# Nanobody mutations at the surface of a DUF3006 protein

The target is a DUF3006 domain-containing protein from unclassified Halobacteriales, possibly a single domain of it: MVQCWLVERDYGSRNLITLVYATPDGEREHRKEIPVTAIRNGAVTVTAAKAIDETDLTAAADPDRYRQEIERLRDEHEPDDTL

The starting binder is a nanobody (VHH) of 126 residues: QVQLVESGGGLVQAGDSLRLSCAASGRTSSIYAVAWFRQAPGKEREFVAAINLYRGTTYYADSVRGRFTISKDNAKNTVNLRMNSLKSEDTAIYYCAASKFWHRDWGDAEDLIDYWGQGTQVTVSS

Co-folded model of the target and the binder:
Amino acid sequence: MVQCWLVERDYGSRNLITLVYATPDGEREHRKEIPVTAIRNGAVTVTAAKAIDETDLTAAADPDRYRQEIERLRDEHEPDDTL
Amino acid sequence: QVQLVESGGGLVQAGDSLRLSCAASGRTSSIYAVAWFRQAPGKEREFVAAINLYRGTTYYADSVRGRFTISKDNAKNTVNLRMNSLKSEDTAIYYCAASKFWHRDWGDAEDLIDYWGQGTQVTVSS
Repeated sequence: MVQCWLVERDYGSRNLITLVYATPDGEREHRKEIPVTAIRNGAVTVTAAKAIDETDLTAAADPDRYRQEIERLRDEHEPDDTL
Repeated sequence: QVQLVESGGGLVQAGDSLRLSCAASGRTSSIYAVAWFRQAPGKEREFVAAINLYRGTTYYADSVRGRFTISKDNAKNTVNLRMNSLKSEDTAIYYCAASKFWHRDWGDAEDLIDYWGQGTQVTVSS
């Protein structure tokens, strides 16, 4: 389990939201699509950070930007803060 | 909650420029994108421009591309819409909008906006 931080929040087609959580060094990510209704009804909570299994991580799409955004997120948020 | 306040609207002549500003207050740390929409008399509200506050990505409706520029002013902590080469068809109430998410299709995003401002009138006379 690695603590990962929320670096992307994109509303895509078909009422799906893409969330990307990245490792603190910005090098690995977990990318997931979630129905917007799951967020609205509380089935999924969008938090500043989540613990992610290392086997579910892949190479990050934008490591330098993700590292910079995580630095900002950590300054502004506790890991369990709901966004 | 988040409150959005627009400023900078007014009456101008065709060809003139105008700068709108949007100031946000409240729990603004959750905002990921800011957009401008506008509503002309008798028409549906339409998307104008959007900016991603973290990535800096911008996106524009075709009708304003090349004439309007959306930007973030970090010194004043505002989002601005600079409108150049104004035309009579740009006459509308302009609304600041804020979203917790970046939208891939802003033309369909109106119903998905988290926070709206009160609007500011822009009138372009010939």

Residues are numbered sequentially along each chain, without an antibody numbering scheme. All structures and binding effects described here come from computation, not from experiment.

The site includes the target's strand from Val7 to Ser13, the nearby Ile17, and a helix bearing Arg65, Glu69, Arg72 and Glu76. Initially, the binder's CDR3 pairs with the strand, backbone to backbone, through Trp102 and Arg104. CDR1 meets target Arg9, while CDR2 reaches Glu8, Arg65 and Arg72. Each variant is made from the best design so far and compared with it.

## The binder's loops around the target strand

The double mutation F101L/L112Y is predicted to bind more weakly than the starting design. In CDR3, Phe101 packs against the target's Arg9 and Ile17, and Leu112 against its Tyr11. The variant cannot be placed reliably on the target, leaving its contacts unknown. Losing a flat ring at 101 or adding bulk at 112 could be responsible.

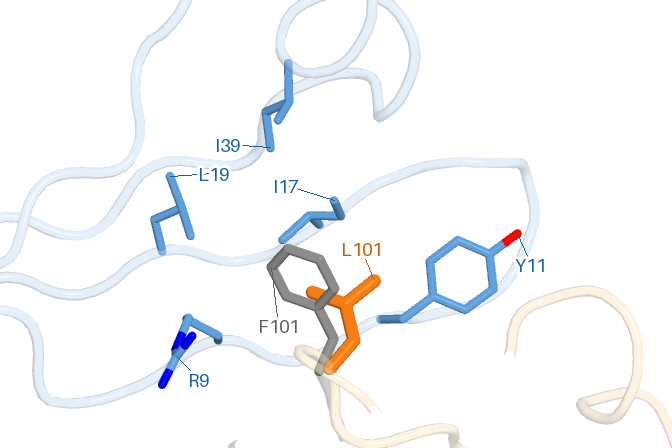
F101L near target Arg9, Tyr11 and Ile17, with the old side chain in gray, the new one in orange and target residues in blue. The close-ups each come from a single predicted structure, whose polar contacts are dashed; a bond that most other predictions lack is treated as absent in the text.

L53I, in CDR2, leaves the modelled interaction essentially unchanged. Neither leucine nor its isomer makes lasting contact with the target. A hydrogen bond appears elsewhere, from the backbone of binder Lys100 to target Arg9, without evident benefit, and Leu53 stays.

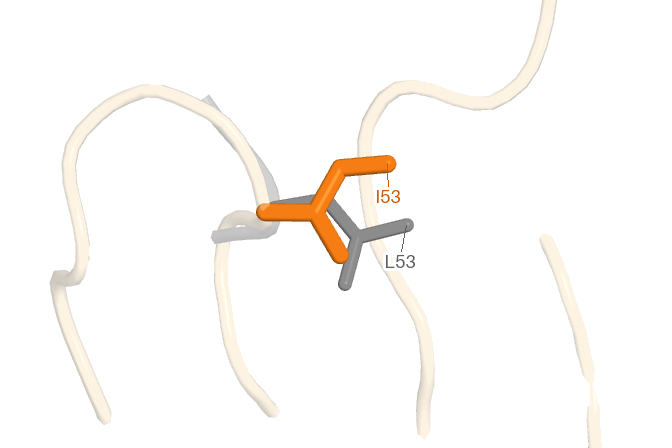
L53I, with no target residue close enough to be drawn.

With Y32W, the modelled interaction gets weaker. The original CDR1 tyrosine lies against target Arg9, whose long, flat-tipped side chain suits an aromatic partner. Tryptophan is also aromatic, but the variant has no dependable pose, perhaps because the larger ring fits poorly.

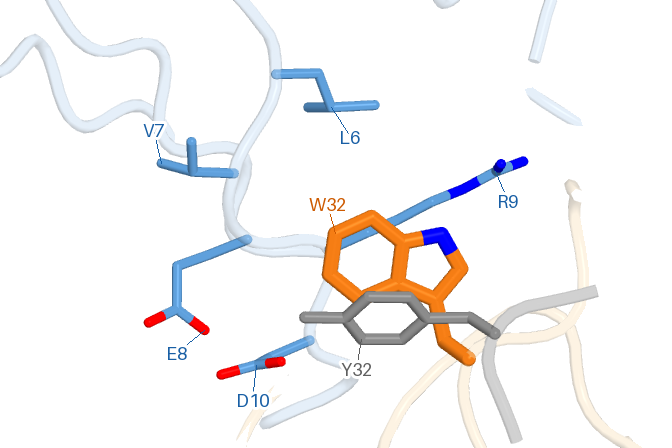
Y32W beside the target strand from Leu6 to Asp10.

Y32D also lowers predicted binding. Aspartate might in principle attract target Arg9, but it gives up the packing ring and brings negative charge near the target's Glu8 and Asp10. With the binding position uncertain, these remain possible explanations.

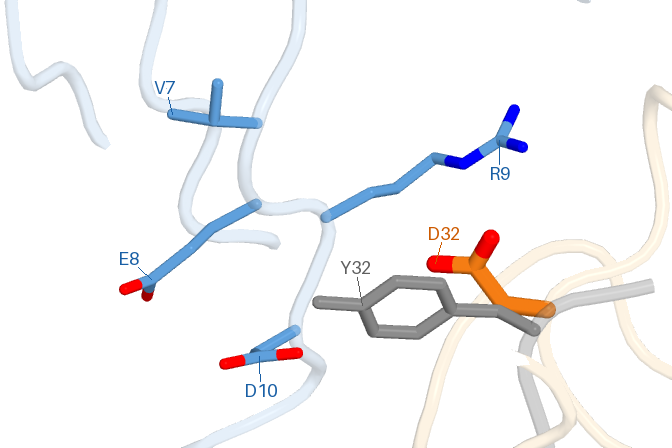
Y32D with target Val7, Glu8, Arg9 and Asp10.

The conservative Y32F is likewise predicted to bind more weakly, and again no clear complex emerges. Phenylalanine lacks only the hydroxyl, suggesting that this group matters, although packing on target Arg9 does not explain why. Tyr32 is retained.

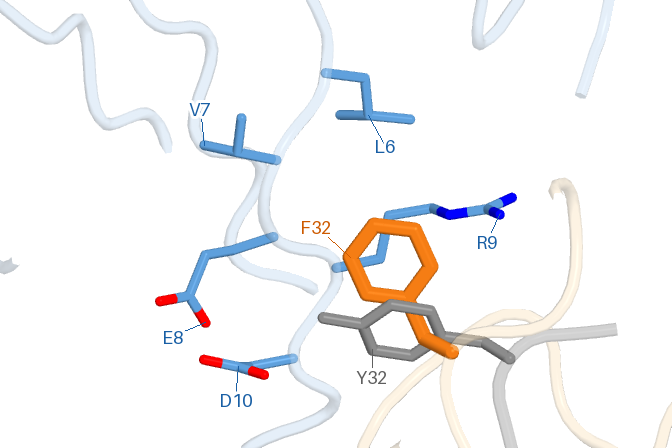
Y32F next to target residues Leu6 through Asp10.

F101Y/R104L makes the modelled interaction much stronger. Tyr101 preserves the packing on target Arg9 and Ile17 and adds Tyr11. Leu104 keeps the backbone pairing with Tyr11 and the contact with Gly12, and also touches Asp10. Broader packing may account for the gain, but neither mutation can be credited alone. Both are carried forward in the new best design so far.

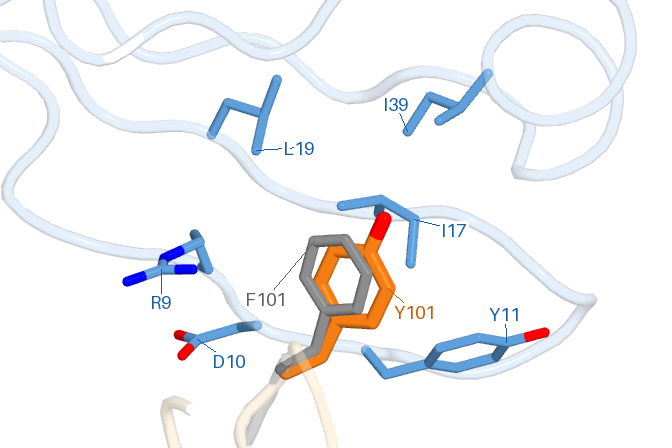
F101Y among target Arg9, Asp10, Tyr11, Ile17, Leu19 and Ile39.

On this background, H103I/L112Y is predicted to bind far more weakly. Both CDR3 positions pack on target Tyr11 before and after mutation, but binder Tyr101 loses its contact with that ring. Reshaping the side chains around Tyr11 may disturb their joint fit, though the two effects cannot be separated. Neither mutation is kept.

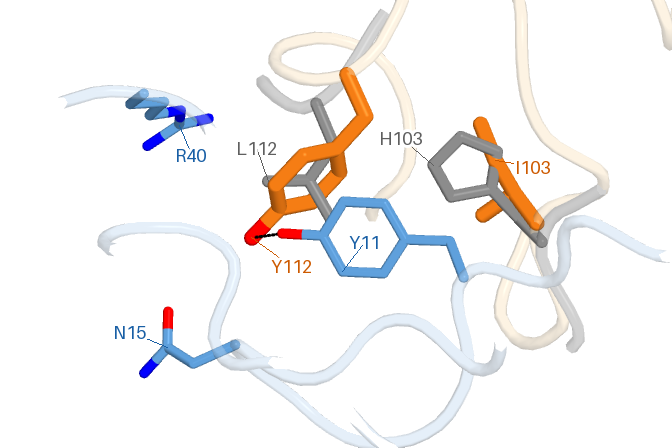
L112Y and H103I with target Tyr11, Asn15 and Arg40.

Y32L causes a large fall in predicted binding. In the best design so far, Tyr32 both packs on target Arg9 and hydrogen-bonds to the backbone of Val7. Leucine retains the packing but cannot make that bond. The binder shifts, and its Leu104 leaves target Asp10. Together with Y32F, this suggests that the hydroxyl helps hold the binder in place.

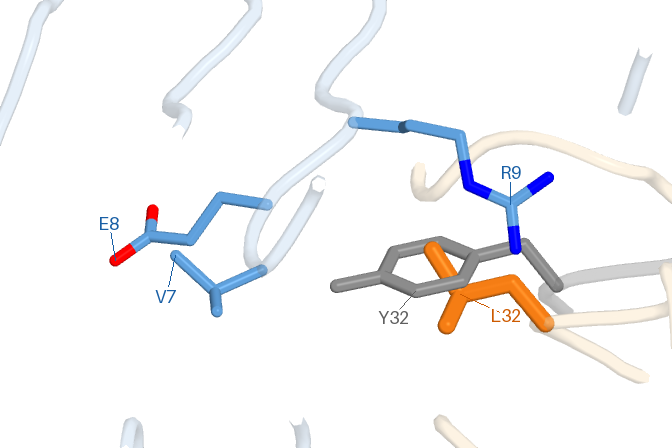
Y32L facing target Val7, Glu8 and Arg9.

The modelled interaction gets much weaker with W102R, and the binder's placement becomes uncertain. Trp102 pairs through its backbone with the target's Arg9 and Tyr11. Arginine has the same backbone groups, so those contacts alone do not explain the loss. The tryptophan may support the shape of CDR3, or the added charge may be unwelcome near Arg9.

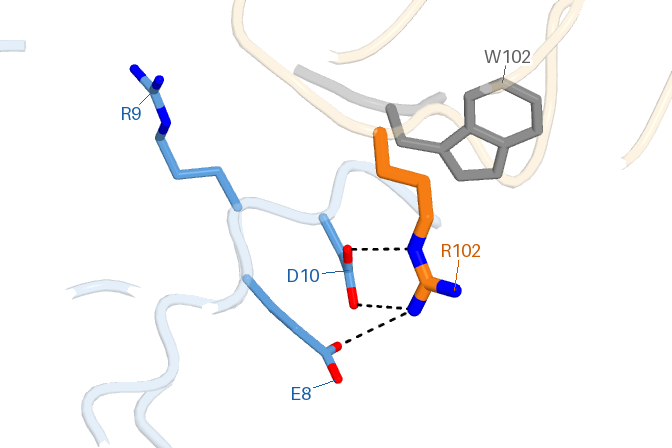
W102R alongside target Glu8, Arg9 and Asp10.

Y32R is predicted to bind much more weakly. In place of tyrosine's bond to target Val7 and packing on Arg9, arginine bonds to the Leu6 backbone and forms a salt bridge with Glu69. It also sits near the positive Arg9 and Arg72, and repulsion plausibly outweighs these gains. Elsewhere, binder Ser29 and Lys100 gain hydrogen bonds while Leu104 loses target Asp10. Tyr32 again stays.

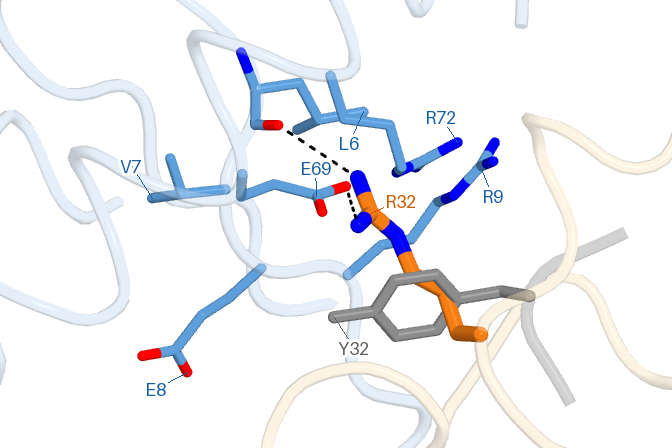
Y32R with target Leu6, Val7, Arg9, Glu69 and Arg72.

## CDR1 and CDR3 around His77 and Arg9

S29V makes no appreciable difference to predicted binding. The CDR1 serine only grazes the target's His77 and Leu83, whereas valine packs against His77. The backbone bond from binder Lys100 to target Arg9 also reappears. These additions bring no net advantage, and Ser29 is kept.

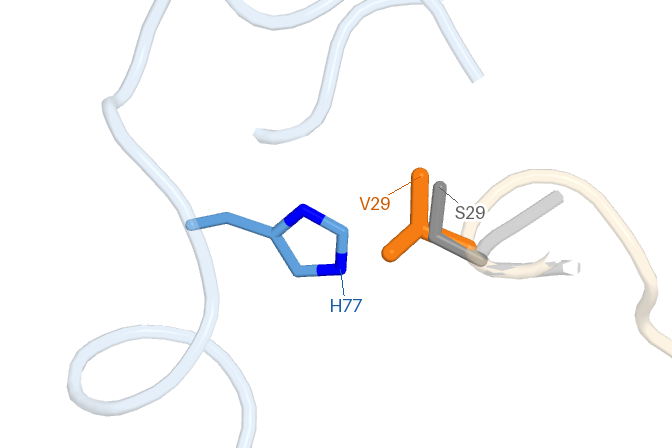
S29V beside target His77.

Y101D weakens the modelled interaction sharply and leaves no convincing bound arrangement. Tyr101 spans the target's Arg9, Tyr11 and Ile17, a patch with considerable nonpolar surface. A short, charged aspartate probably cannot cover it and would be costly to bury, even beside an arginine.

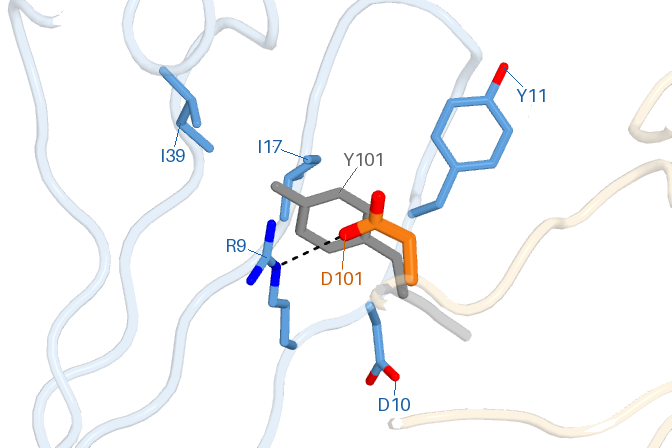
Y101D near target Arg9, Asp10, Tyr11, Ile17 and Ile39.

K100L is predicted to bind more tightly and becomes the best design so far. Lys100 in CDR3 makes only marginal contact with target Arg9, while Leu100 hydrogen-bonds to it through the backbone. That bond also appeared with L53I and S29V without benefit, so it is unlikely to be the whole explanation. Removing a positive charge near Arg9 may contribute.

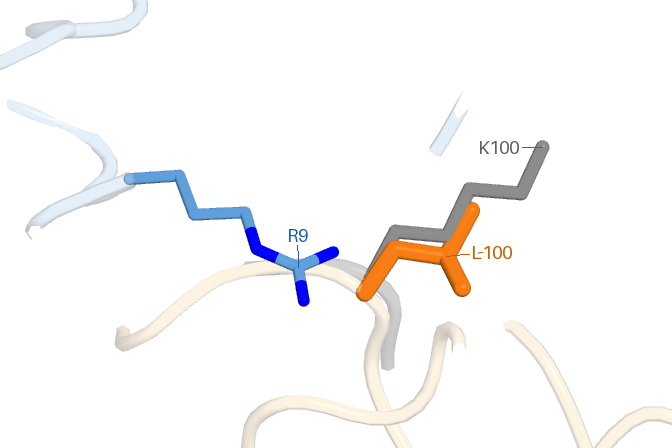
K100L next to target Arg9.

## CDR2 and the target helix

With Y54S, the modelled interaction gets much stronger. Tyr54 packs on target Arg72, whereas the small serine hydrogen-bonds to Arg65 and Glu69. CDR1 gains contacts too: the backbones of binder Thr28 and Ser29 bond to target Glu76 and Arg9, respectively, and Ser29 packs on Arg72. Removing the ring may let both loops settle against the charged helix. Ser54 joins the best design so far.

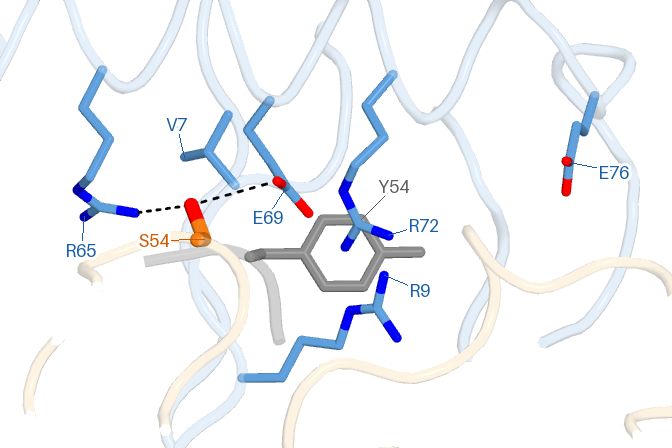
Y54S with target Arg9, Arg65, Glu69, Arg72 and Glu76.

## Contacts around Tyr11, Glu8 and Arg9

L112N reduces predicted binding and is not retained. Like leucine, asparagine packs on target Tyr11, and it adds hydrogen bonds to Tyr11 and Arg40, while binder Leu104 regains Asp10. However, the CDR1 contacts that arrived with Y54S are lost. A local gain in CDR3 thus appears to come at a greater cost across the interface.

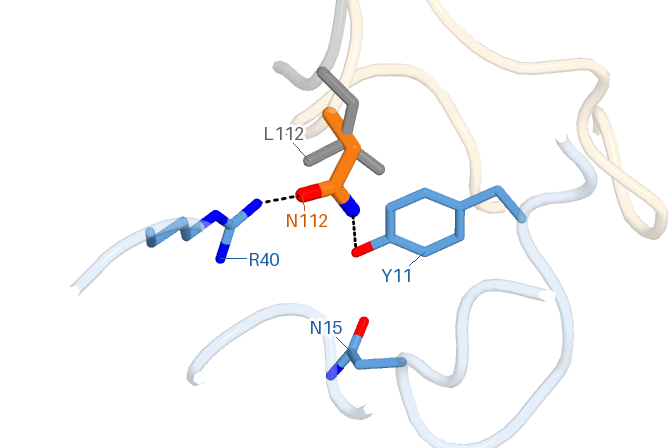
L112N with target Tyr11, Asn15 and Arg40.

L104S/L112K is predicted to bind about as tightly as the best design so far. Ser104 gives up leucine's packing on target Gly12 and Ser13, but preserves the backbone pairing with Tyr11 and adds a side-chain bond to that residue's backbone. Lys112 still packs on Tyr11. Both positions seem to tolerate polar residues, although opposing effects could cancel. The leucines stay.

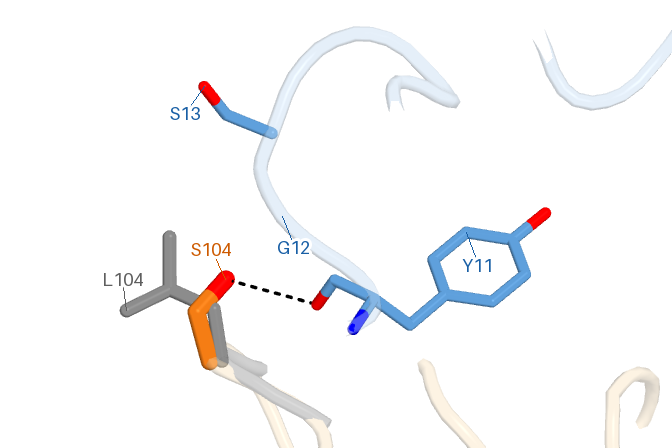
L104S beside target Tyr11, Gly12 and Ser13.

For R55S/L100V, the modelled interaction gets weaker. Ser55 in CDR2 still packs on target Arg65 and avoids the like-charge pairing there, but forfeits arginine's salt bridge with Glu8. Val100 keeps the backbone bond to Arg9, while binder Leu104 loses target Ser13. The missing salt bridge is a plausible cause, though valine may share responsibility, and neither mutation is adopted.

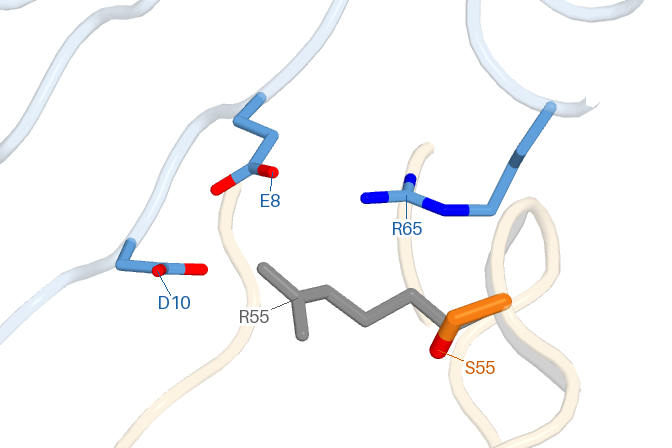
R55S near target Glu8, Asp10 and Arg65.

L100R/L112I is predicted to bind far more weakly. Arg100 retains the backbone bond to target Arg9 and adds a bond to the Leu83 backbone, while Ile112 still packs on Tyr11. As with L112N, binder Thr28 and Ser29 lose the contacts gained with Y54S. Restoring positive charge near Arg9 may hurt, consistent with K100L, but the altered branching at 112 could also be involved.

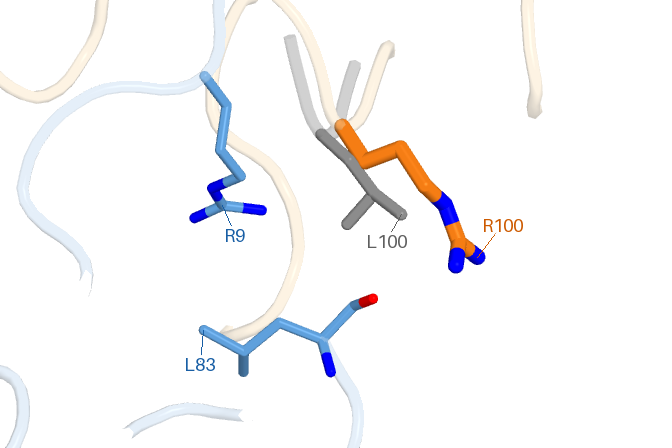
L100R with target Arg9 and Leu83.

## The resulting interface

The best design overall carries Y54S/L100 in its CDR2 and CDR3 together with Tyr101 and Leu104, making the full set of mutations Y54S/K100L/F101Y/R104L. Its sequence is: QVQLVESGGGLVQAGDSLRLSCAASGRTSSIYAVAWFRQAPGKEREFVAAINLSRGTTYYADSVRGRFTISKDNAKNTVNLRMNSLKSEDTAIYYCAASLYWHLDWGDAEDLIDYWGQGTQVTVSS

It is predicted to bind much more tightly than the starting nanobody, with a confidently modelled interface. CDR3 follows the target strand and CDR2 meets Glu8, Arg65 and Glu69. Although unmutated, CDR1 makes extensive contact: Arg27 forms a salt bridge with target Asp81, and Ser29 lies against Arg72, Leu73 and Glu76 and hydrogen-bonds to His77.

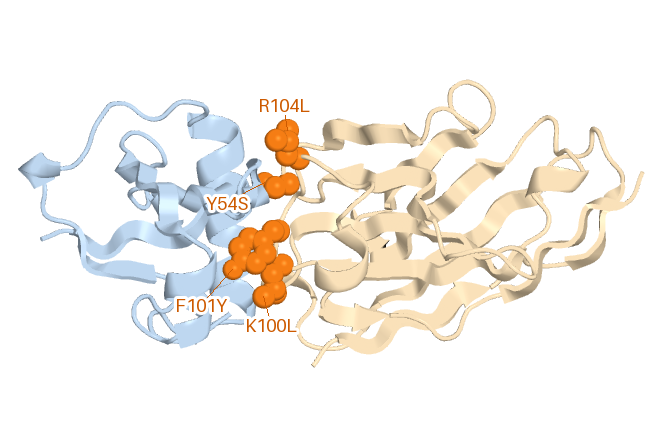
The whole final complex, with the target in pale blue, the binder in pale orange and side chains that differ from the start as orange spheres.

## What the target asks of a binder

Along the target strand, the predictions favor backbone pairing through binder positions 102 and 104, with tryptophan kept at 102. They favor an aromatic residue at 101, tyrosine in the best design, to cover Arg9, Tyr11 and Ile17. Position 32 appears to need tyrosine, whose ring meets Arg9 while its hydroxyl reaches the Val7 backbone. His103 and Leu112 suit target Tyr11, although lysine at 112 is tolerated alongside serine at 104.

At the helix, the predictions favor a small hydrogen-bonding residue at 54, with CDR1 close against Arg72 and Glu76. They also favor uncharged leucine at 100 and, less certainly, arginine at 55 to pair with target Glu8.

The changes to avoid are positive charge near target Arg9, aspartate in place of the rings at 32 or 101, and probably tyrosine at 112. An added hydrogen bond or salt bridge is no guarantee of tighter predicted binding, particularly when CDR1 loses its hold on the helix.